The target is an archease domain-containing protein from Syntrophaceae.

Target sequence: MSASWQLLDHTADLGMDVEGSSLEEVFACAGRAIFELMAELDAVEIRVSRDLVVEGTDLADLWVNFLREALYLWSGESLLIKEVQIRQISDTALEATLSGEAYDSGRHVLNMEIKAATYHQAEVVRTPKGWKGRVIFDV

Starting minibinder sequence: MKIIFLVSKKRLKILEELVKKIGFPEDDYFYEEEKEIAREILKKYGLDSDKYLRYFEKLFRLFARELKQ

Modelled complex:
């Protein structure tokens, strides 16, 4: 995973652009990336899975709704997700399996907390090589 | 597949000061001397150093790796 940096306006703290060859890749990569930011995933094992069914009014809405559902696995269930599989996706709906384990303070290291994915500047657009998703976080 | 991180100007300035004062880390975490430098910088920018130390350790690692490339 390569990374680079771009400036946001002064009101935003952290965000990311995710580029991939398919919608599945972009959504799966973003779902894992939020947990890569929050924790050291090398110590996380795959012990449980959660199936998500997510809907949105368009791709950008679906994107933010999905990332919010993924974040809720942390904020509401204390799960650290290491693997994300998008099983099906359309412009307005997706089915995904997210896998990892419950947070264990004796084994896991937390780096930061992401409070929410926001709709600010949210987009999912086609590119010459596939797709790009943008999300801005509240941290 | 490619990820581009988007940061505020304030956070970018903090990351740039960290690189200037600490250099490029060889490990994933700050040593104690580096932690004190990082806390001073965070405090300079009005951030709670206890809350944000691990946050900036992660971002600094990602930022420093990008600069090496």
């Amino acid at each position: 995973m390569s990374a680079s940096w771009q400036l946001l306006d002064h009101t935003a703290d952290l965000g990311m652009d995710v580029e991939g060859s398919s919608l599945e890749e972009v959504f799966a990569c973003a779902g894992r990336a939020i947990f890569e930011l929050m924790a050291e995933l090398d110590a996380v094992e795959i012990r449980v899975s959660r199936d998500l069914v997510v809907e949105g009014t368009d791709l950008a809405d679906l994107w933010v709704n999905f990332l919010r559902e993924a974040l809720y696995l942390w904020s509401g269930e204390s799960l650290l997700i290491k693997e994300v599989q998008i099983r099906q996706i359309s412009d307005t709906a997706l089915e995904a399996t997210l896998s990892g384990e419950a947070y264990d303070s004796g084994r896991h290291v937390l780096n930061m907390e992401i409070k929410a994915a926001t709709y600010h500047q949210a987009e999912v657009v086609r590119t010459p090589k596939g797709w790009k998703g943008r999300v801005i976080f509240d941290v | 597949m490619k990820i581009i991180f988007l940061v505020s100007k304030k956070r970018l300035k903090i990351l740039e000061e960290l690189v200037k004062k600490i250099g490029f880390p060889e490990d994933d975490y700050f040593y104690e001397e580096e932690k004190e430098i990082a806390r001073e910088i965070l405090k300079k920018y009005g951030l709670d150093s206890d809350k944000y130390l691990r946050y900036f350790e992660k971002l600094f690692r990602l930022f420093a790796r990008e600069l090496k490339q």

Every structure and binding effect described here was computed, not measured.

## Variant 1: F5→M, V7→S

Given F5→M and V7→S, the model expected weaker binding than for the starting design, which remained the reference, or best design so far. Both positions lay on the binder's first strand, whose backbone paired with the target's. F5 had rested against target A3, W5, M16 and L37, and V7 against W5. The variant could not be placed reliably on the target, perhaps because the swaps removed nonpolar surface.

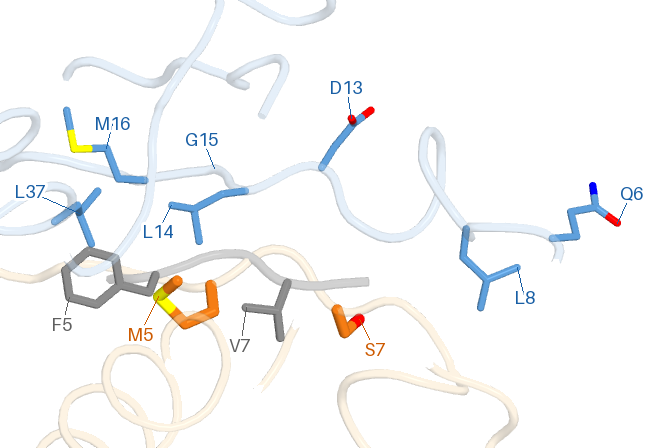
F5→M and V7→S with target Q6, L8, M16 and L37, showing old side chains in gray, new ones in orange and target residues in blue. The close-ups each come from a single predicted structure, whose polar contacts are dashed; some don't hold up in repeat predictions, and the text doesn't count them.

## Variant 2: S8→A, R54→Q, E66→V

Judged against the reference, the variant with S8→A, R54→Q and E66→V had a looser predicted hold. Binder loop residue S8 had shared a backbone hydrogen bond with target D13. On the third helix, R54 had touched target V109 and N111, and E66 target A3, S4 and W5. No dependable complex emerged to show which swap mattered.

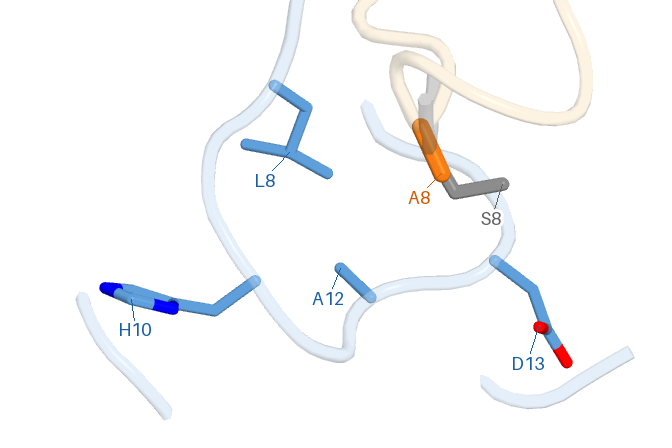
S8→A with target L8, H10, A12 and D13.

## Variant 3: L15→D, K58→E

The predicted outcome of L15→D and K58→E was a loss of binding. L15, on the binder's first helix, had leaned on target W5, while K58, on the third, had formed a salt bridge with target E40. The new arrangement was uncertain, but burying an acid beside tryptophan and facing one glutamate toward another were both plausible costs.

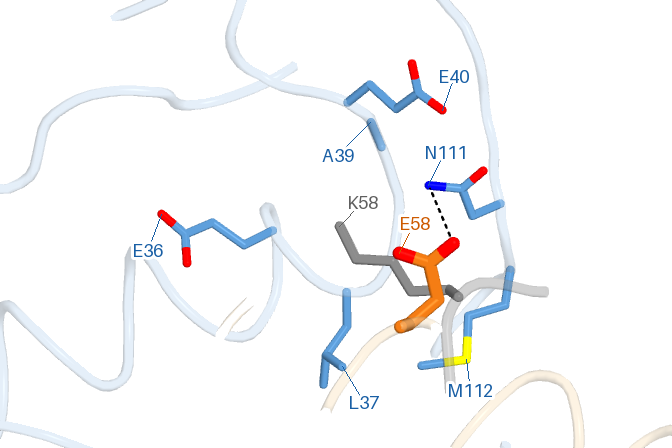
K58→E with target E36, E40 and N111.

## Variant 4: I3→G, L6→Q

With I3→G and L6→Q, the modelled binder seemed to bind less strongly than the reference. On the strand, I3 had nestled against target M1, M16 and C29, and L6 against a patch including target L8, M16 and R134. The model settled on no clear placement. Glycine tends to destabilize strands, and polar glutamine may have suited that patch poorly.

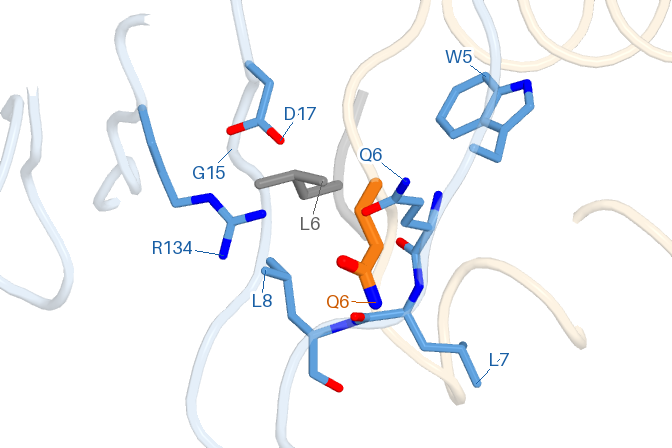
L6→Q, laid onto the earlier design's pose, with target L8, G15, D17 and R134.

## Variant 5: Y29→F, E66→S

The variant carrying Y29→F and E66→S was predicted to bind far more tightly, and became the reference. Binder E66 had lain against target A3, S4 and W5, whereas the smaller serine hydrogen-bonded to W5. Binder I4 also reached that tryptophan. Loop position 29 made no lasting target contact before or after, so serine offered the likelier explanation, though neither swap was tested alone.

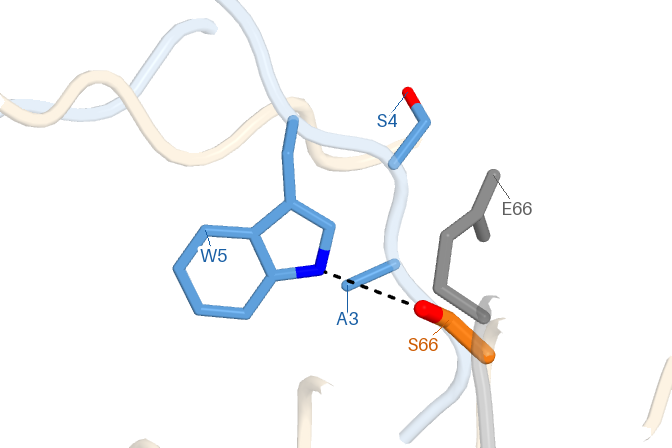
E66→S with target A3, S4 and W5.

## Variant 6: I4→A, F5→T, L15→K

Given I4→A, F5→T and L15→K, the model expected greatly diminished binding. The original side chains, from the binder's strand and first helix, had all touched target W5. Making them smaller or more polar probably stripped nonpolar cover from that ring, although there was no trustworthy structure to confirm it.

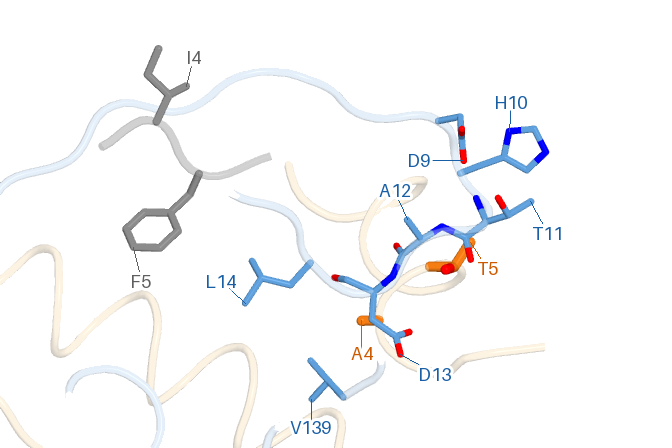
F5→T and I4→A, laid onto the earlier design's pose, with target H10, D13, L14 and V139.

## Variant 7: L6→Y, L59→M

Against the reference, L6→Y and L59→M made the predicted hold neither firmer nor looser, and were not kept. Tyrosine preserved the backbone bond to target G15 and added a hydrogen bond to target D17, but gave up contact with target M16 and R134, possibly an even trade. On the third helix, methionine met target W5, L14 and M112 just as leucine had.

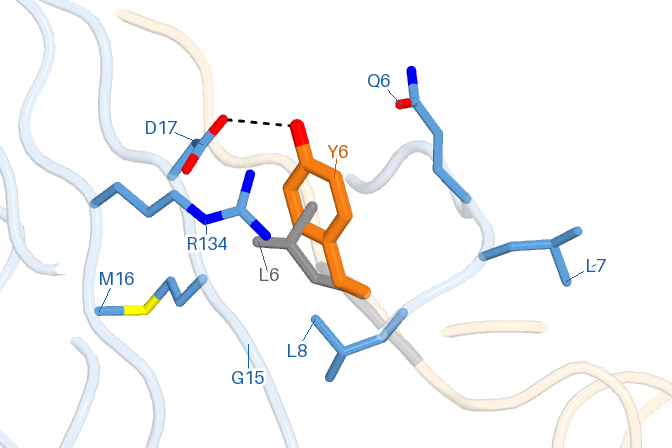
L6→Y with target Q6, L8, G15 and D17.

## Variant 8: M1→S, R11→N

The computed outcome of M1→S and R11→N was a gain in binding, and both entered the reference. At the binder's tip, serine stayed against target E25 and C29 and added a backbone hydrogen bond to E25. On the first helix, asparagine only grazed target D13, where arginine had made a salt bridge. The new bond may have outweighed that loss, since exposed salt bridges often contribute little.

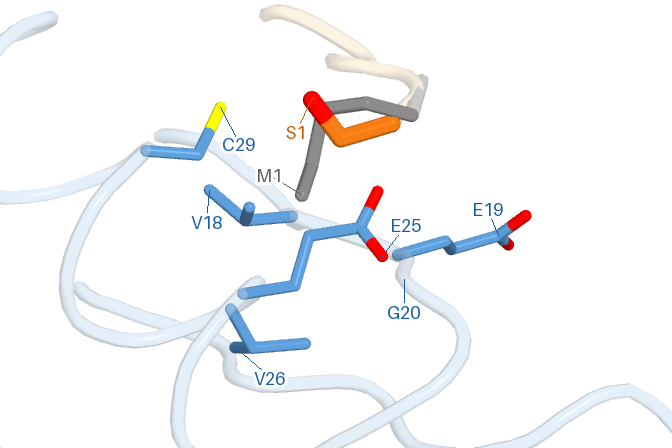
M1→S with target E25 and C29.

## Variant 9: L12→P, Y55→T, Q69→M

With L12→P, Y55→T and Q69→M, predicted binding appeared much weaker than the reference's. Binder L12 had contacted target L7, Y55 had rested on target M112, and terminal Q69 had brushed target S2. The variant found no convincing position. Proline may have disrupted the first helix, and threonine offered less surface than tyrosine.

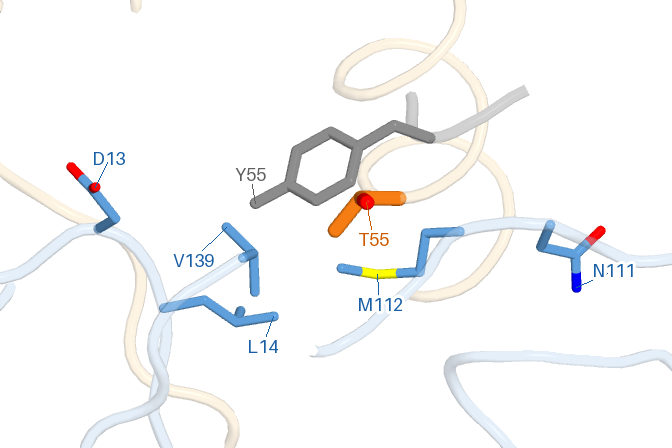
Y55→T with target N111, M112 and V139.

## Variant 10: V7→R, R54→Q, L62→W

The variant combining V7→R, R54→Q and L62→W was computed to bind far less tightly. Binder V7 and L62 had met target W5 from the strand and third helix, while R54 had touched target N111. The new contacts could not be established, but arginine and tryptophan plausibly overcrowded the space around target W5.

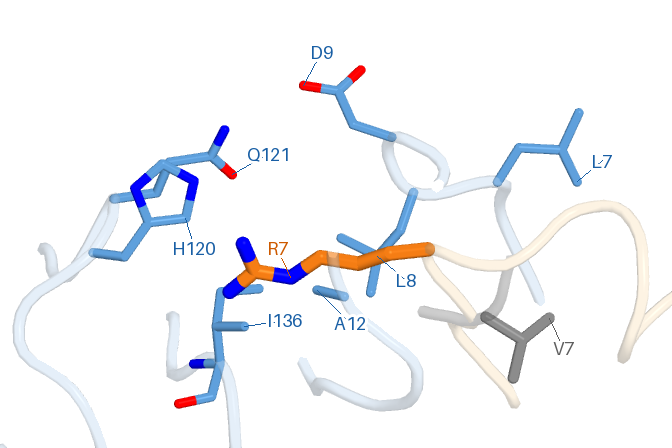
V7→R, laid onto the earlier design's pose, with target L7, L8, D9 and A12.

## Variant 11: F5→R, L59→P, R61→M

Given F5→R, L59→P and R61→M, the model expected binding to fall sharply. Binder F5 had sat against target A3, W5 and L37, L59 had touched target M112, and R61 had paired with target E40. No reliable complex formed. A charge in a nonpolar site and a proline within the third helix could each have explained this.

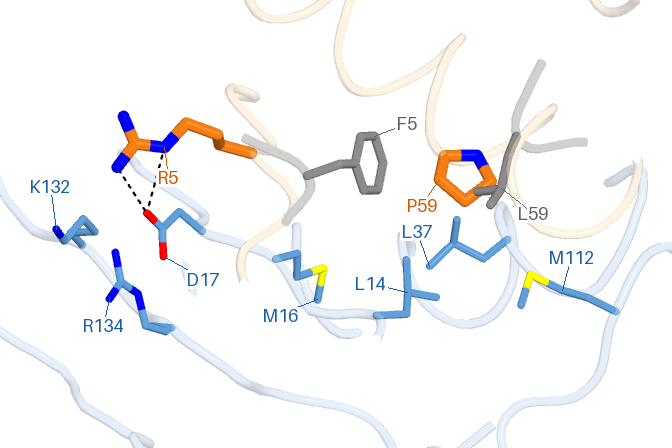
F5→R and L59→P with target L14, M16, L37 and M112.

## Variant 12: F5→I, R54→P

Judged against the reference, F5→I and R54→P left the predicted hold about the same, and the variant was set aside. Isoleucine, which favors strands, no longer reached target L37 but kept contact with target A3 and W5 and the backbone bonds to target S4 and Q6. Proline only skimmed target N111, suggesting that arginine's fuller contact there was dispensable.

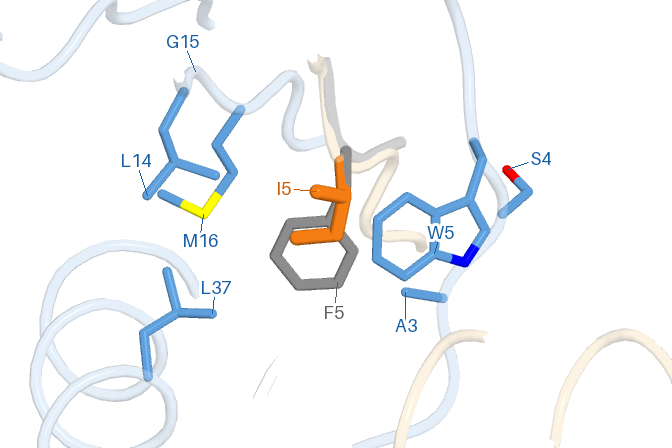
F5→I with target A3, S4, W5 and L37.

## Variant 13: F5→I, K9→R, Y55→R

The predicted outcome of F5→I, K9→R and Y55→R was stronger binding, making this the reference. Binder Y55 had rested on target M112. Arginine kept that contact, reached target V139 and made a backbone bond with target N111, its long stem apparently serving as packing surface. On the first helix, R9 settled against target L7, which lysine had hardly reached. Binder I5 retained the strand pairing and contact with target W5. Since F5→I had just appeared in a neutral variant, the arginines were the likelier contributors.

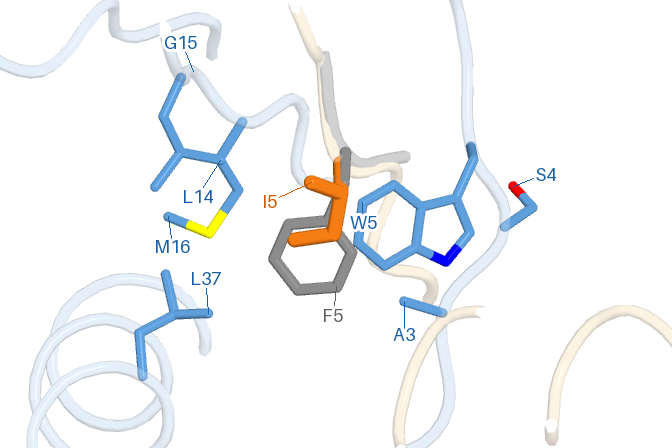
F5→I with target S4, W5, M16 and L37.

## Variant 14: K2→R, L12→M, R61→H

With K2→R, L12→M and R61→H, the modelled binder seemed to bind more strongly, and it replaced the reference. Strand residue K2 had held target E19 through the backbone alone, and arginine added packing and a salt bridge. Methionine made fuller contact with target L7 than leucine had. These gains may have outweighed the salt bridge to target E40 that was lost when histidine left position 61 without a regular partner.

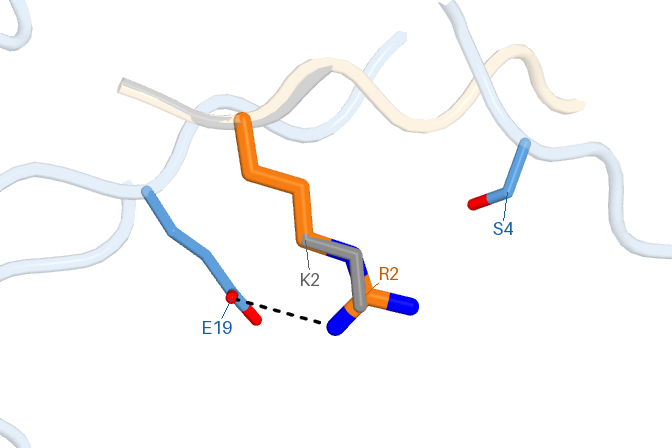
K2→R with target S4 and E19.

## Variant 15: I5→Y, R55→G

The variant with I5→Y and R55→G was predicted to bind far less tightly than the reference. Tyrosine kept isoleucine's contacts and added target L37, much like the earlier phenylalanine. Glycine kept the backbone bond to target N111 but lost target M112 and V139. That loss, along with glycine's tendency to loosen helices, was the readier explanation, although tyrosine's hydroxyl might also have fitted poorly.

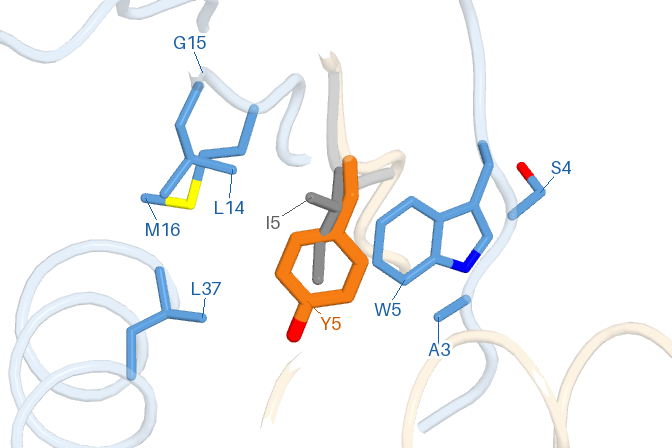
I5→Y with target A3, W5 and L37.

## Variant 16: I3→V, L6→F, F63→Y

Given I3→V, L6→F and F63→Y, the model expected much poorer binding. Part of the strand appeared to slip along the target: binder V3 now bonded to the backbone of target Q6 as well as S4, while I5 exchanged target S4 for L8. Binder F6 kept leucine's partners and added target H10. On the third helix, position 63 moved from target W5 to L7. The new contacts apparently failed to compensate for the altered alignment.

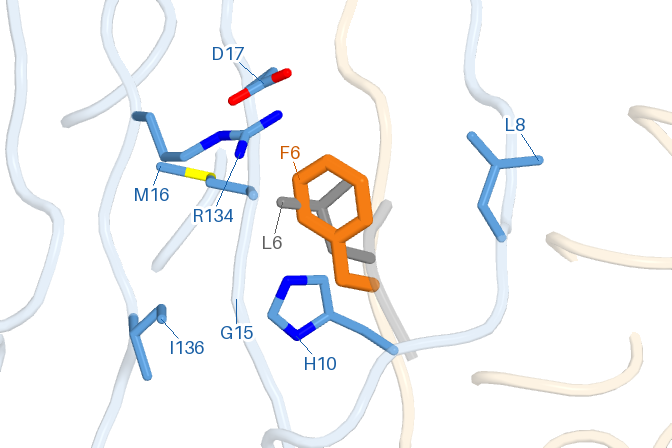
L6→F with target L8, H10, M16 and R134.

## Variant 17: I5→L, F63→L

Compared with the reference, I5→L and F63→L gave a far looser predicted hold. Binder L5 still touched target W5 but lost target A3 and the backbone bond to target S4, and binder R2, I3 and I4 also lost packing. Binder L63 kept target W5 and added A3. Leucine favors strands less than isoleucine and is smaller than phenylalanine, so either swap might have unsettled the fit.

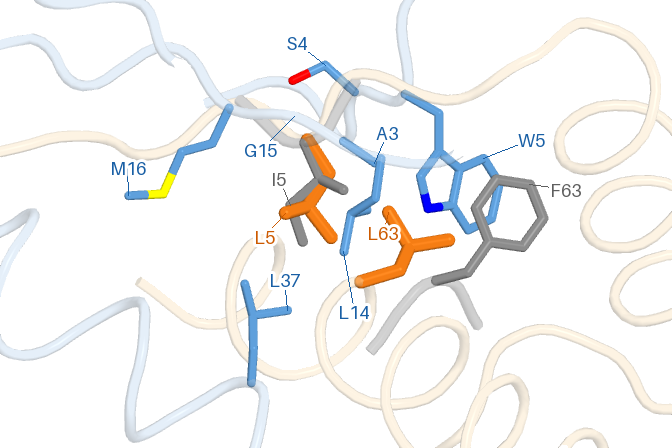
I5→L and F63→L with target A3, S4 and W5.

## Variant 18: L6→E, L15→A

The computed outcome of L6→E and L15→A was a large loss of binding. Binder L6 had covered target L8, G15, M16, D17 and R134, and L15 had met target W5. The resulting geometry was unresolved, but glutamate may have been repelled by target D17, and alanine was probably too short to reach the tryptophan.

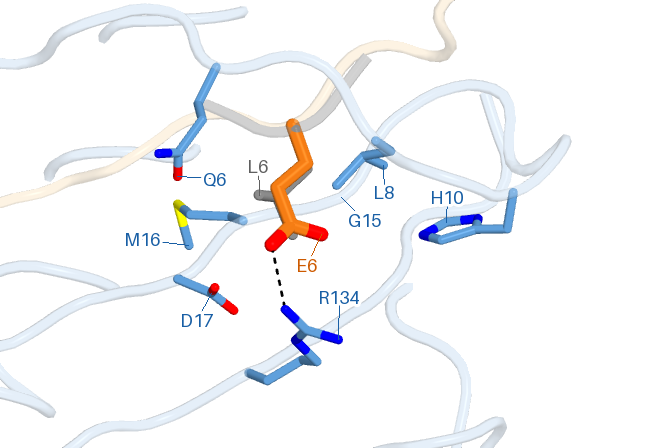
L6→E with target L8, M16, D17 and R134.

## The final design

Variant 14 was the best overall, with a confidently modelled interface and far stronger predicted binding than the start. It carried M1→S, K2→R, F5→I, K9→R, R11→N, L12→M, Y29→F, Y55→R, R61→H and E66→S.

Final sequence: SRIIILVSRKNMKILEELVKKIGFPEDDFFYEEEKEIAREILKKYGLDSDKYLRRFEKLFHLFARSLKQ

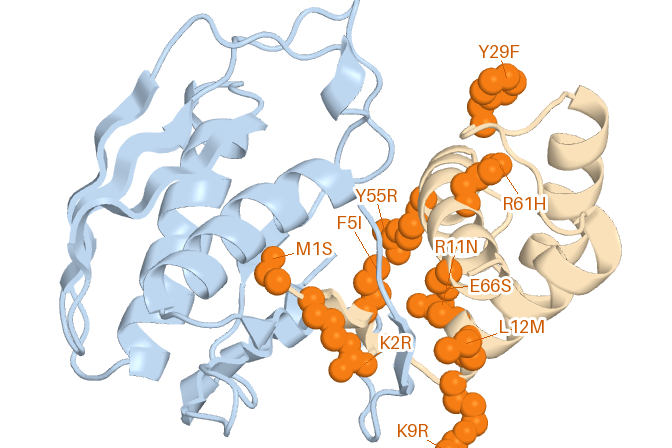
The whole final complex, with the target pale blue, the binder pale orange and side chains differing from the start as orange spheres.

## What this target wants

The predictions favored a binder strand, positions 2 to 7, whose backbone paired with target S4, Q6 and L8 on one side and G15, D17 and E19 on the other. It did best with nonpolar side chains: isoleucine at 3 and 4, isoleucine or phenylalanine at 5, leucine at 6 (with tyrosine tolerated) and valine at 7. Binder I5 and V7 joined L15, L59, L62 and F63 in enclosing target W5.

Around that core, the predictions favored serine at 1 beside target E25, arginine at 2 against target E19, methionine at 12 against target L7, arginine at 55 across target M112 and V139, lysine at 58 facing target E40, and serine at 66. They disfavored charged or much smaller side chains in the nonpolar core, proline at 12 or 59, short residues at 55, and even conservative swaps when the strand pairing shifted. Because swaps always came in groups, each single-position preference remained an inference.